Mutating a nanobody against CutA

The target is the divalent-cation tolerance protein CutA from Roseobacteraceae: MTQPPPMGAVGAAKTRGVSARHNLPVDLNTGVTDHPVMHIIDIWVNCPSIDTADAITDALLDQQLIACANRYAPIQSAYVWDGGIQREQEHPLLLKTRADLAQQVEDAVRALHPYDVPPIIRIEATANADYLAWVHAVTRSM

The starting binder is a nanobody of 113 residues: QVQLVESGGGLVQPGRSLRLSCAASGYNRKIYLMAWYRQAPGKQRELVASITSRRYPKYADSVKGRFTISRDNGKNTVYLQMNSLKPEDTAVYYCNVNLRDYWGQGTQVTVSS

Predicted structure:
Amino acid sequence: MTQPPPMGAVGAAKTRGVSARHNLPVDLNTGVTDHPVMHIIDIWVNCPSIDTADAITDALLDQQLIACANRYAPIQSAYVWDGGIQREQEHPLLLKTRADLAQQVEDAVRALHPYDVPPIIRIEATANADYLAWVHAVTRSM
Amino acid sequence: QVQLVESGGGLVQPGRSLRLSCAASGYNRKIYLMAWYRQAPGKQRELVASITSRRYPKYADSVKGRFTISRDNGKNTVYLQMNSLKPEDTAVYYCNVNLRDYWGQGTQVTVSS
């Protein structure tokens, strides 16, 4: 399971162009204000193939709609469909972004996902402040 | 109704070039990804190249350095510049949008001495 390295990780720092501290949405003029908890959205999408997961990943990164994607090893899924219990291999894809981008992410996933009813599950999460700042820095403005 | 119209194929000698184009119409969603696939007789359709809306390309290993994909977002048109053609590039070439199961007639590319 792969995520981009945290800010300050060795080897790739030149290509990022910003530090995590410069990207925090806090008002630095007040200096002491507790920042409201900034949420990220974890979006889980089960894909029928690696090709689907990679296409979704490429499109979303290209559009700057997500900060990263984690494509997991294949799983065995079990679910009720068409009047019975189905068992299929699927490829889980975890997408990390800002809450205000979640709908645009869903729209792009629907455009690329072959299912009529693709599973697009949103989980609100908090994270360390420097990670949140990085997520905001690498995703598009609204 | 989605229509994909491929053109630019033909019969060429090894080492020559062709430029394919494909226009997409009738597709009601944003086109995030355009791609070229090819299918040789008796084989499965395979991805040749893809390109995102911000023009980030990806290529199959067999064509890297020889083929170039590009797109015109205003015309919903994708292009494939095929240089240094080899007999193994012989196939019907199809374009695709957003990996949907919509296909045109394709355009035949034949590379033969």

The site on CutA is mostly helical. It combines a nonpolar patch (A55, A59, A108, A111 and L112) with a polar edge (D58, D62 and Q63). The nanobody's CDR1 and CDR3 loops cover the patch, while CDR2 faces the edge. Residues are numbered sequentially along each chain, without an antibody numbering scheme. All structures and effects on binding described here are computed rather than measured.

The first variant makes two CDR1 mutations, Y27->W and Y32->P. Y27 only grazes target A111, while Y32 rests against target A59, Q63, A108 and A111. According to the structural model, the pair decreases binding to the target. No reliable pose emerges. Proline probably cannot cover the surface that the tyrosine ring does, though the tryptophan may share the blame.

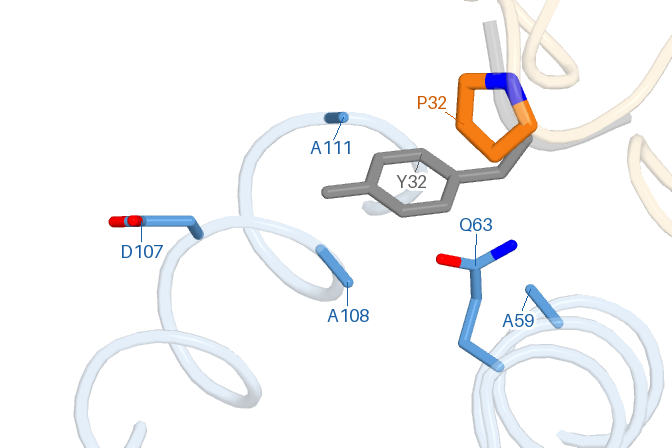
Y32->P overlaid on the earlier pose near target A59, Q63, A108 and A111, with the old side chain gray, the new one orange and target residues blue. Only one of the repeated predictions is pictured each time, with dashes for its possible hydrogen bonds; some don't hold up in repeat predictions, and the text doesn't count them.

In CDR2, T52->Y replaces a threonine that lies against target D58 and D62 and hydrogen-bonds to the latter. If this mutation is made in the starting design, binding is expected to be poorer. The variant cannot be placed with confidence. One possibility is that the loop, with its present sequence, cannot adjust to a large ring.

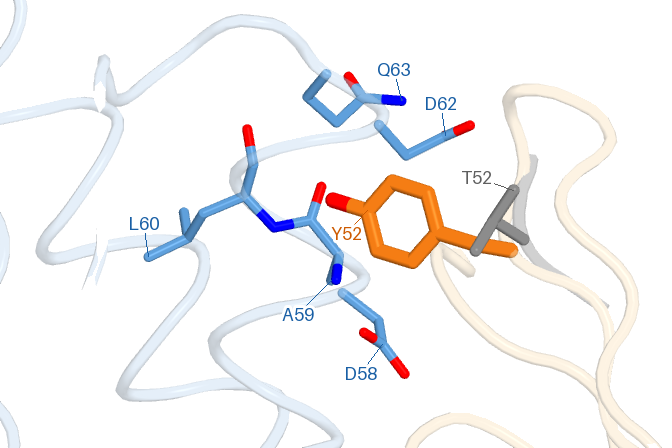
T52->Y overlaid on the earlier pose, near target D58, A59, D62 and Q63.

R29->I and R54->P remove two binder arginines. R29 brushes target R110 and A111, whereas R54 sits against target D62 and hydrogen-bonds to it, partly through its own backbone. Applied to this binder, the mutations yield a looser predicted complex, of uncertain geometry. Proline lacks an amide hydrogen and restricts the backbone, so it may disrupt the hold on D62.

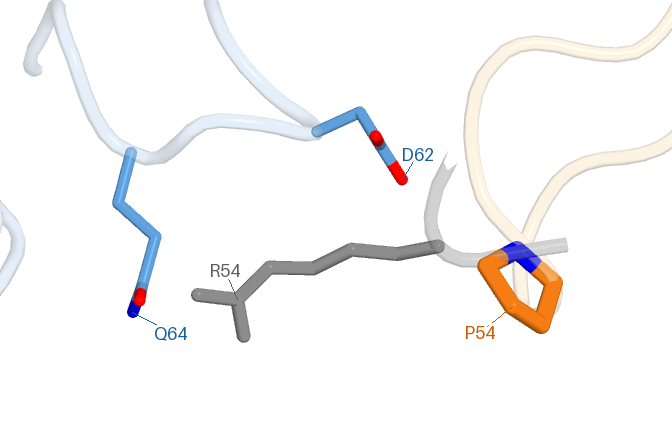
R54->P overlaid on the earlier pose, beside target D62 and Q64.

Y32->I shrinks the side chain on the target's alanine patch, and S53->T alters a serine that hydrogen-bonds to target D62 and Q63. The model predicts that together they reduce binding, and it gives no dependable pose. Both new residues branch close to the backbone, which could fit poorly, but their effects cannot be separated.

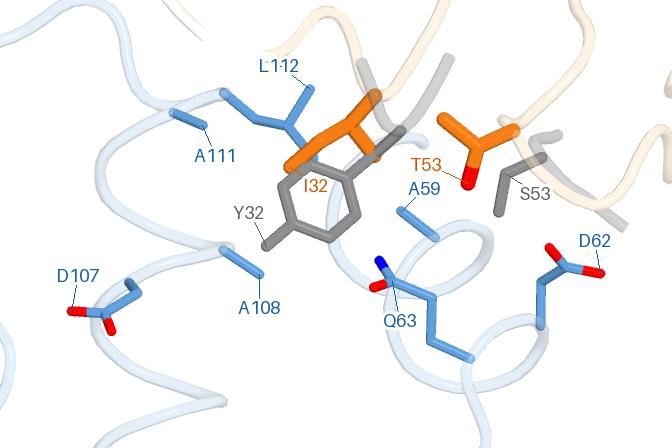
Y32->I and S53->T, with target A59, D62, Q63, A108 and A111.

The next variant pairs R29->I, at the rim near target R110, with L33->Y, which replaces a leucine touching target A55. With both made, binding is expected to be weaker. The new contacts are uncertain, although a tyrosine may be too bulky for the space beside A55.

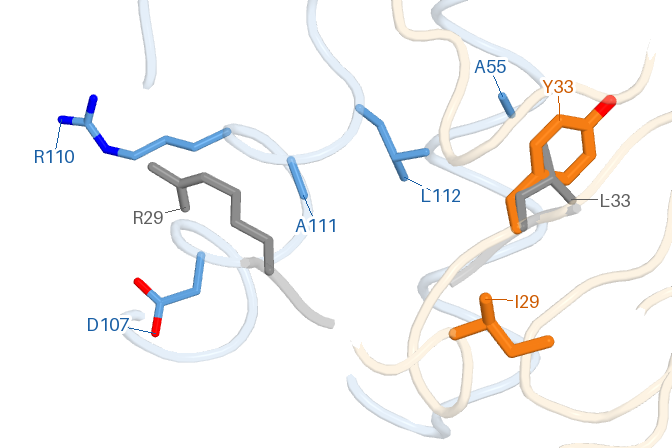
L33->Y and R29->I overlaid on the earlier pose, near target A55, R110, A111 and L112.

Y32->R and R54->Y exchange residue types between the ring on the target's alanines and the arginine at target D62. The exchange is predicted to yield a looser binder, with no well-defined pose. Putting a charge on a nonpolar surface is a plausible cost, since it must shed water with little compensation.

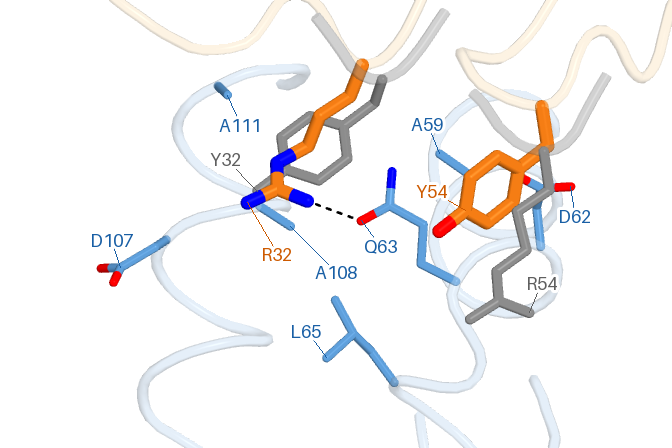
Y32->R and R54->Y, with target A59, D62, Q63, A108 and A111.

Y32->W changes only the tyrosine lying across target A59, Q63, A108 and A111. According to the model, it decreases binding, and the placement of the nanobody becomes unclear. Because this mutation stands alone, it suggests that being aromatic is not enough here: the size or hydroxyl group of tyrosine seems to matter.

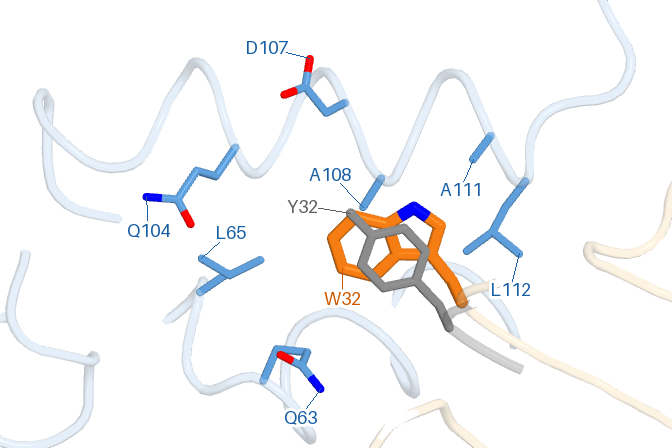
Y32->W, with target Q63, A108, A111 and L112.

K58->L replaces the binder lysine that forms a salt bridge with target D58. If it is made, binding is predicted to be poorer. No trustworthy pose results, but leucine cannot pair with a carboxylate, so loss of the salt bridge is the simplest explanation.

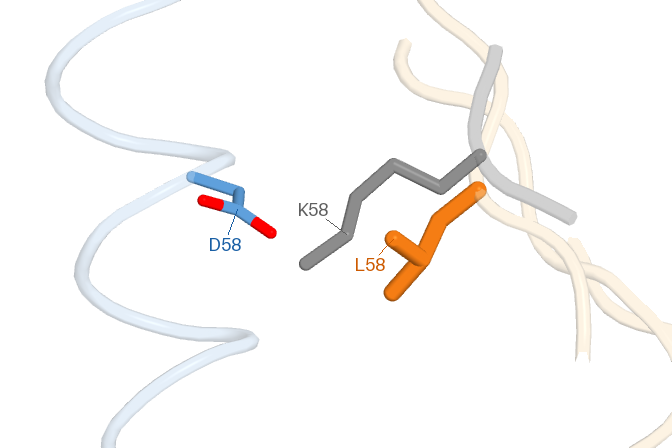
Binder mutation K58->L, opposite target D58.

Y27->F removes a hydroxyl from the residue grazing target A111, and R100->S shortens a CDR3 arginine that hydrogen-bonds to the backbone of target H113. Together they yield a binder predicted to be about equivalent to the starting design, which remains the best design so far. Neither new residue keeps a steady contact, while binder R29 settles against target R110 despite their like charges. The bond to H113 appears dispensable, or its loss is offset.

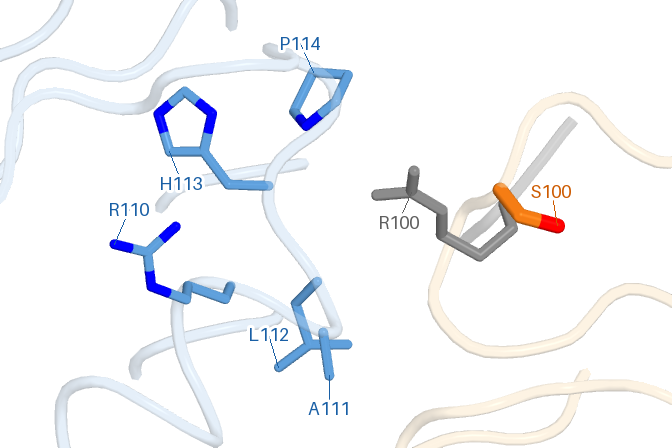
R100->S, with target R110, L112, H113 and P114.

R55->G strips the side chain from a CDR2 arginine that has no lasting contact with the target. According to the structural model, this greatly increases binding, and the variant becomes the best design so far. The glycine only skims target D62, so its own contacts do not explain the gain. It may let the loop adopt a more favorable backbone shape, or ease repulsion among the positive residues of CDR2.

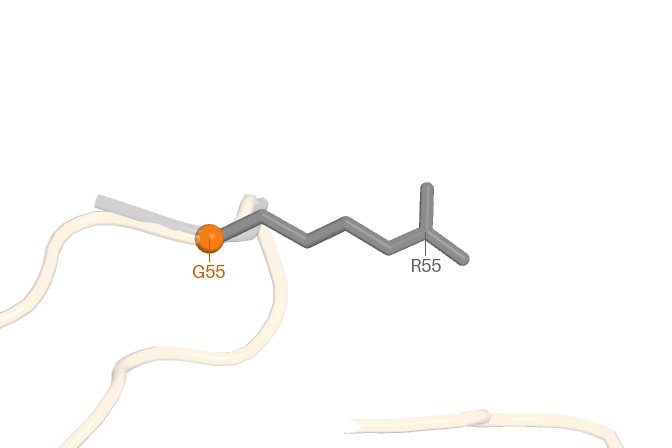
R55->G, with no target residue close enough to be drawn.

With G55 carried forward, R54->L replaces an arginine that hydrogen-bonds to target D62 and now also to Q64. If this mutation is made, binding is expected to be poorer than in the best design so far. Leucine still leans on D62 and bonds to it through its own backbone, but the bonds to Q64 and to the backbone of D62 disappear. The position seems to prefer a side chain that can hydrogen-bond to this edge.

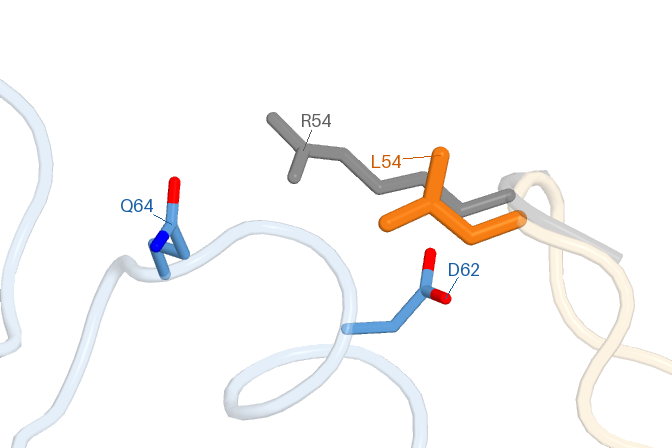
R54->L, beside target D62 and Q64.

Y32->K and R54->Y change the ring now resting on target Q63, A108, A111 and L112, and the arginine bonded to target D62 and Q64. Applied to this binder, they yield a much looser predicted complex that has no convincing pose. As with arginine earlier, a charge at position 32 probably suits the patch badly, though both variants also carry R54->Y.

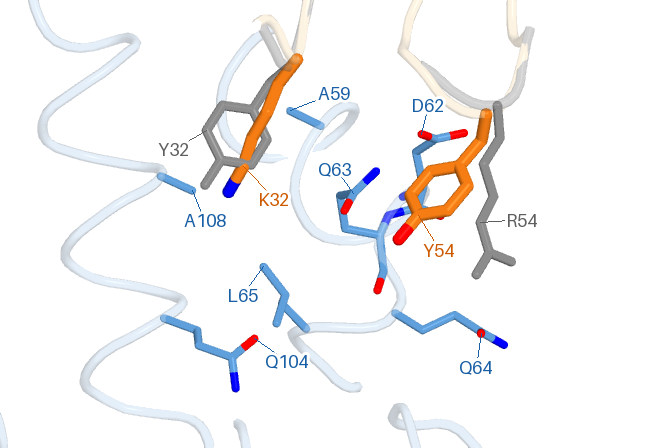
Y32->K and R54->Y overlaid on the earlier pose, near target D62, Q63, Q64 and A108.

L33->F enlarges a leucine in light contact with target A55 and L112, and G55->D replaces the glycine near target D62. The model predicts a large decrease in binding. The phenylalanine does lie against A55, while the aspartate finds no stable partner. Aspartate may take away the loop's freedom and be repelled by the acidic edge, but the larger ring could also contribute.

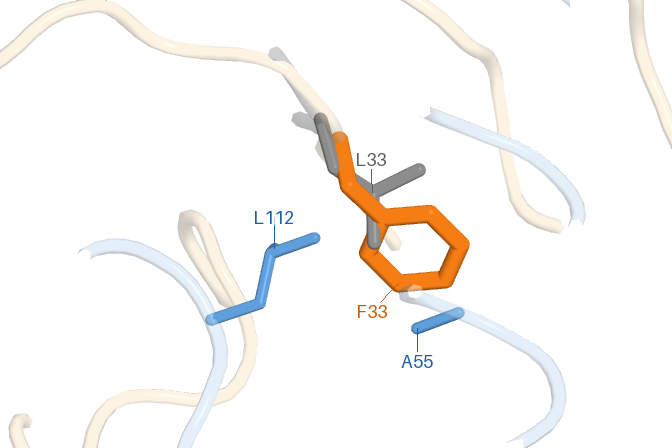
L33->F, with target A55 and L112.

Y32->S removes the ring from the nonpolar patch, while T52->K replaces the threonine bonded to target D62. With both made, binding is expected to be far poorer, and the model settles on no clear arrangement. Serine probably leaves much of the patch uncovered, and any attraction between lysine and the target's aspartates is not enough to rescue the pair.

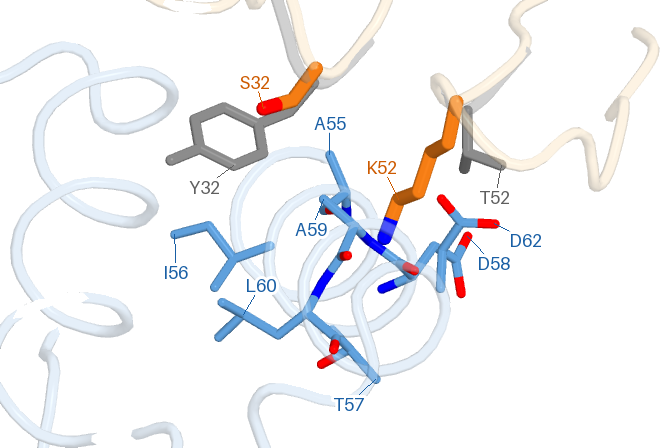
Y32->S and T52->K overlaid on the earlier pose, near target A55, D58, A59 and D62.

K30->P removes a lysine that hydrogen-bonds to target Q63 but sits near the like charge of target R140. With it, L33->I reshapes the leucine beside target A55 and L112. They yield a binder predicted to be comparable to the best design so far, and are not kept. P30 makes no steady contact, and binder R100 loses its bond to target H113. Meanwhile binder I33, Y56 and L99 meet target A59, D62 and D51, respectively, so gains and losses may cancel.

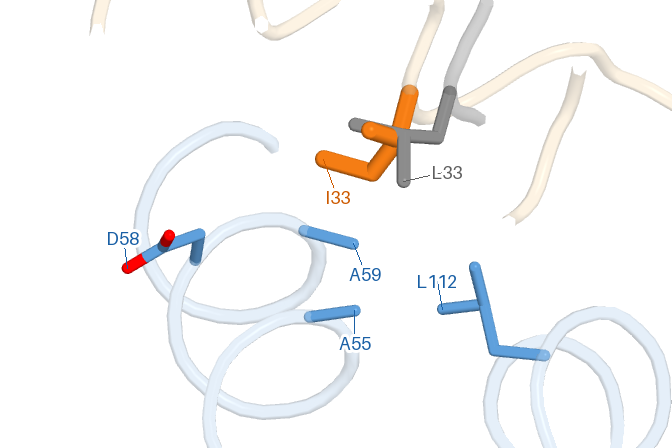
L33->I, with target A55, D58, A59 and L112.

R54->P replaces the arginine bonded to target D62 and Q64, and L99->R replaces a CDR3 leucine resting on target A55. According to the structural model, the pair greatly decreases binding, leaving the pose in doubt. Proline may again break the backbone bond to D62, and arginine would bring a charge to a nonpolar contact. Either could account for the loss.

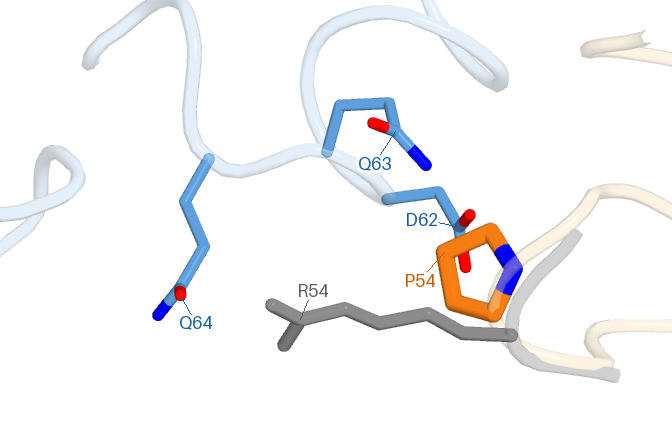
R54->P overlaid on the earlier pose, near target D62, Q63 and Q64.

S53->L and R54->T alter neighbors in CDR2: the serine bonded to target D62 and Q63, and the arginine bonded to target D62 and Q64. If both are made, binding is predicted to be better, so they join G55 in the best design so far. L53 bonds to D62 through its backbone and lays its side chain against Q63. T54 keeps the backbone bond and packing at D62 and adds a side-chain bond to it, although binder Y32 no longer rests on target L112. Threonine may supply the polar group that leucine lacked at position 54, but neither mutation can be credited alone.

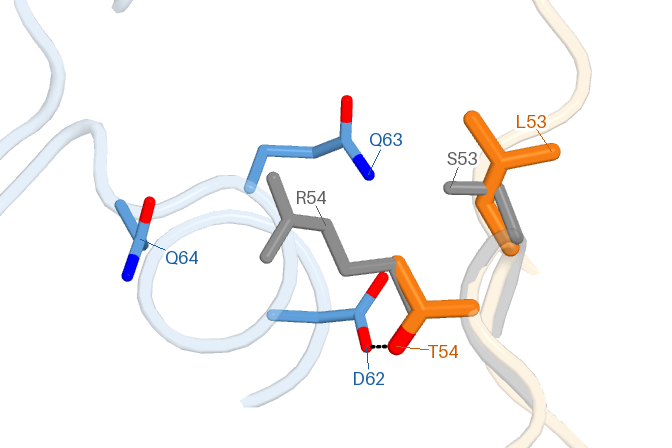
S53->L and R54->T, with target D62, Q63 and Q64.

T52->Y replaces the threonine that touches target D58 and bonds to D62, this time together with P57->A, at a CDR2 proline with no lasting target contact. Applied to this design, they yield a binder predicted to be tighter, and both are kept. Y52 gives up the hydrogen bond but spreads across target D58, A59 and D62, while A57 finds no partner. Binder R29, Y56 and N98 gain contact with target R110, D58 and A111, respectively, and binder K30 loses its bond to target Q63. T52->Y alone was unfavorable in the starting design, so the loop may accommodate the ring only after losing the proline, gaining the earlier CDR2 mutations, or both.

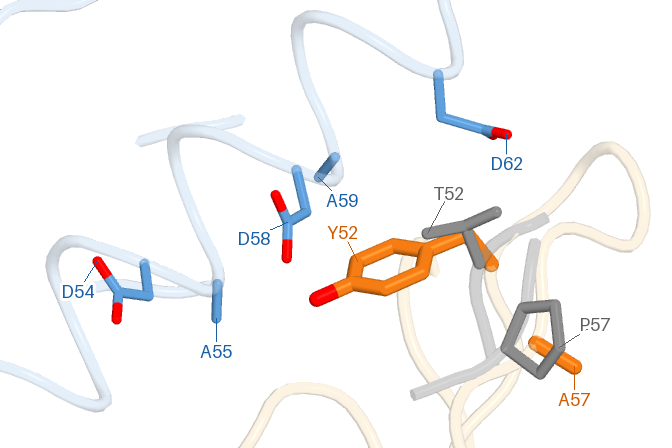
T52->Y and P57->A, with target A55, D58, A59 and D62.

The best design overall carries T52->Y, S53->L, R54->T, R55->G and P57->A, all in CDR2. Its interface is modelled with confidence, and it is predicted to bind far better than the starting nanobody.

Its sequence is: QVQLVESGGGLVQPGRSLRLSCAASGYNRKIYLMAWYRQAPGKQRELVASIYLTGYAKYADSVKGRFTISRDNGKNTVYLQMNSLKPEDTAVYYCNVNLRDYWGQGTQVTVSS

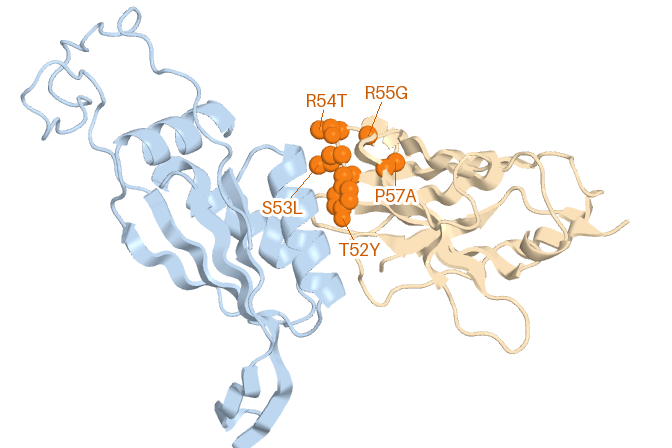
The whole final complex, with the target pale blue, the binder pale orange and the side chains that differ from the start as orange spheres.

The predictions favor a binder that covers CutA's nonpolar patch while holding its acidic edge. On the patch, they favor tyrosine at binder position 32, supported by aliphatic side chains at 33 and 99. At the edge, they favor a lysine at binder position 58 to pair with target D58, and backbone hydrogen bonds from positions 53 and 54 to target D62, with leucine and threonine working well together there. Glycine is preferred at binder position 55, and tyrosine at 52 is favored only in the altered loop, alongside A57. Binder positions 27, 30 and 100 appear more tolerant.

The predictions argue against replacing binder Y32, even with tryptophan, against giving up the salt bridge, and against leucine at 54. Proline or tyrosine at 54, an aromatic ring at 33 and aspartate at 55 also look best avoided, though each appears only alongside another mutation.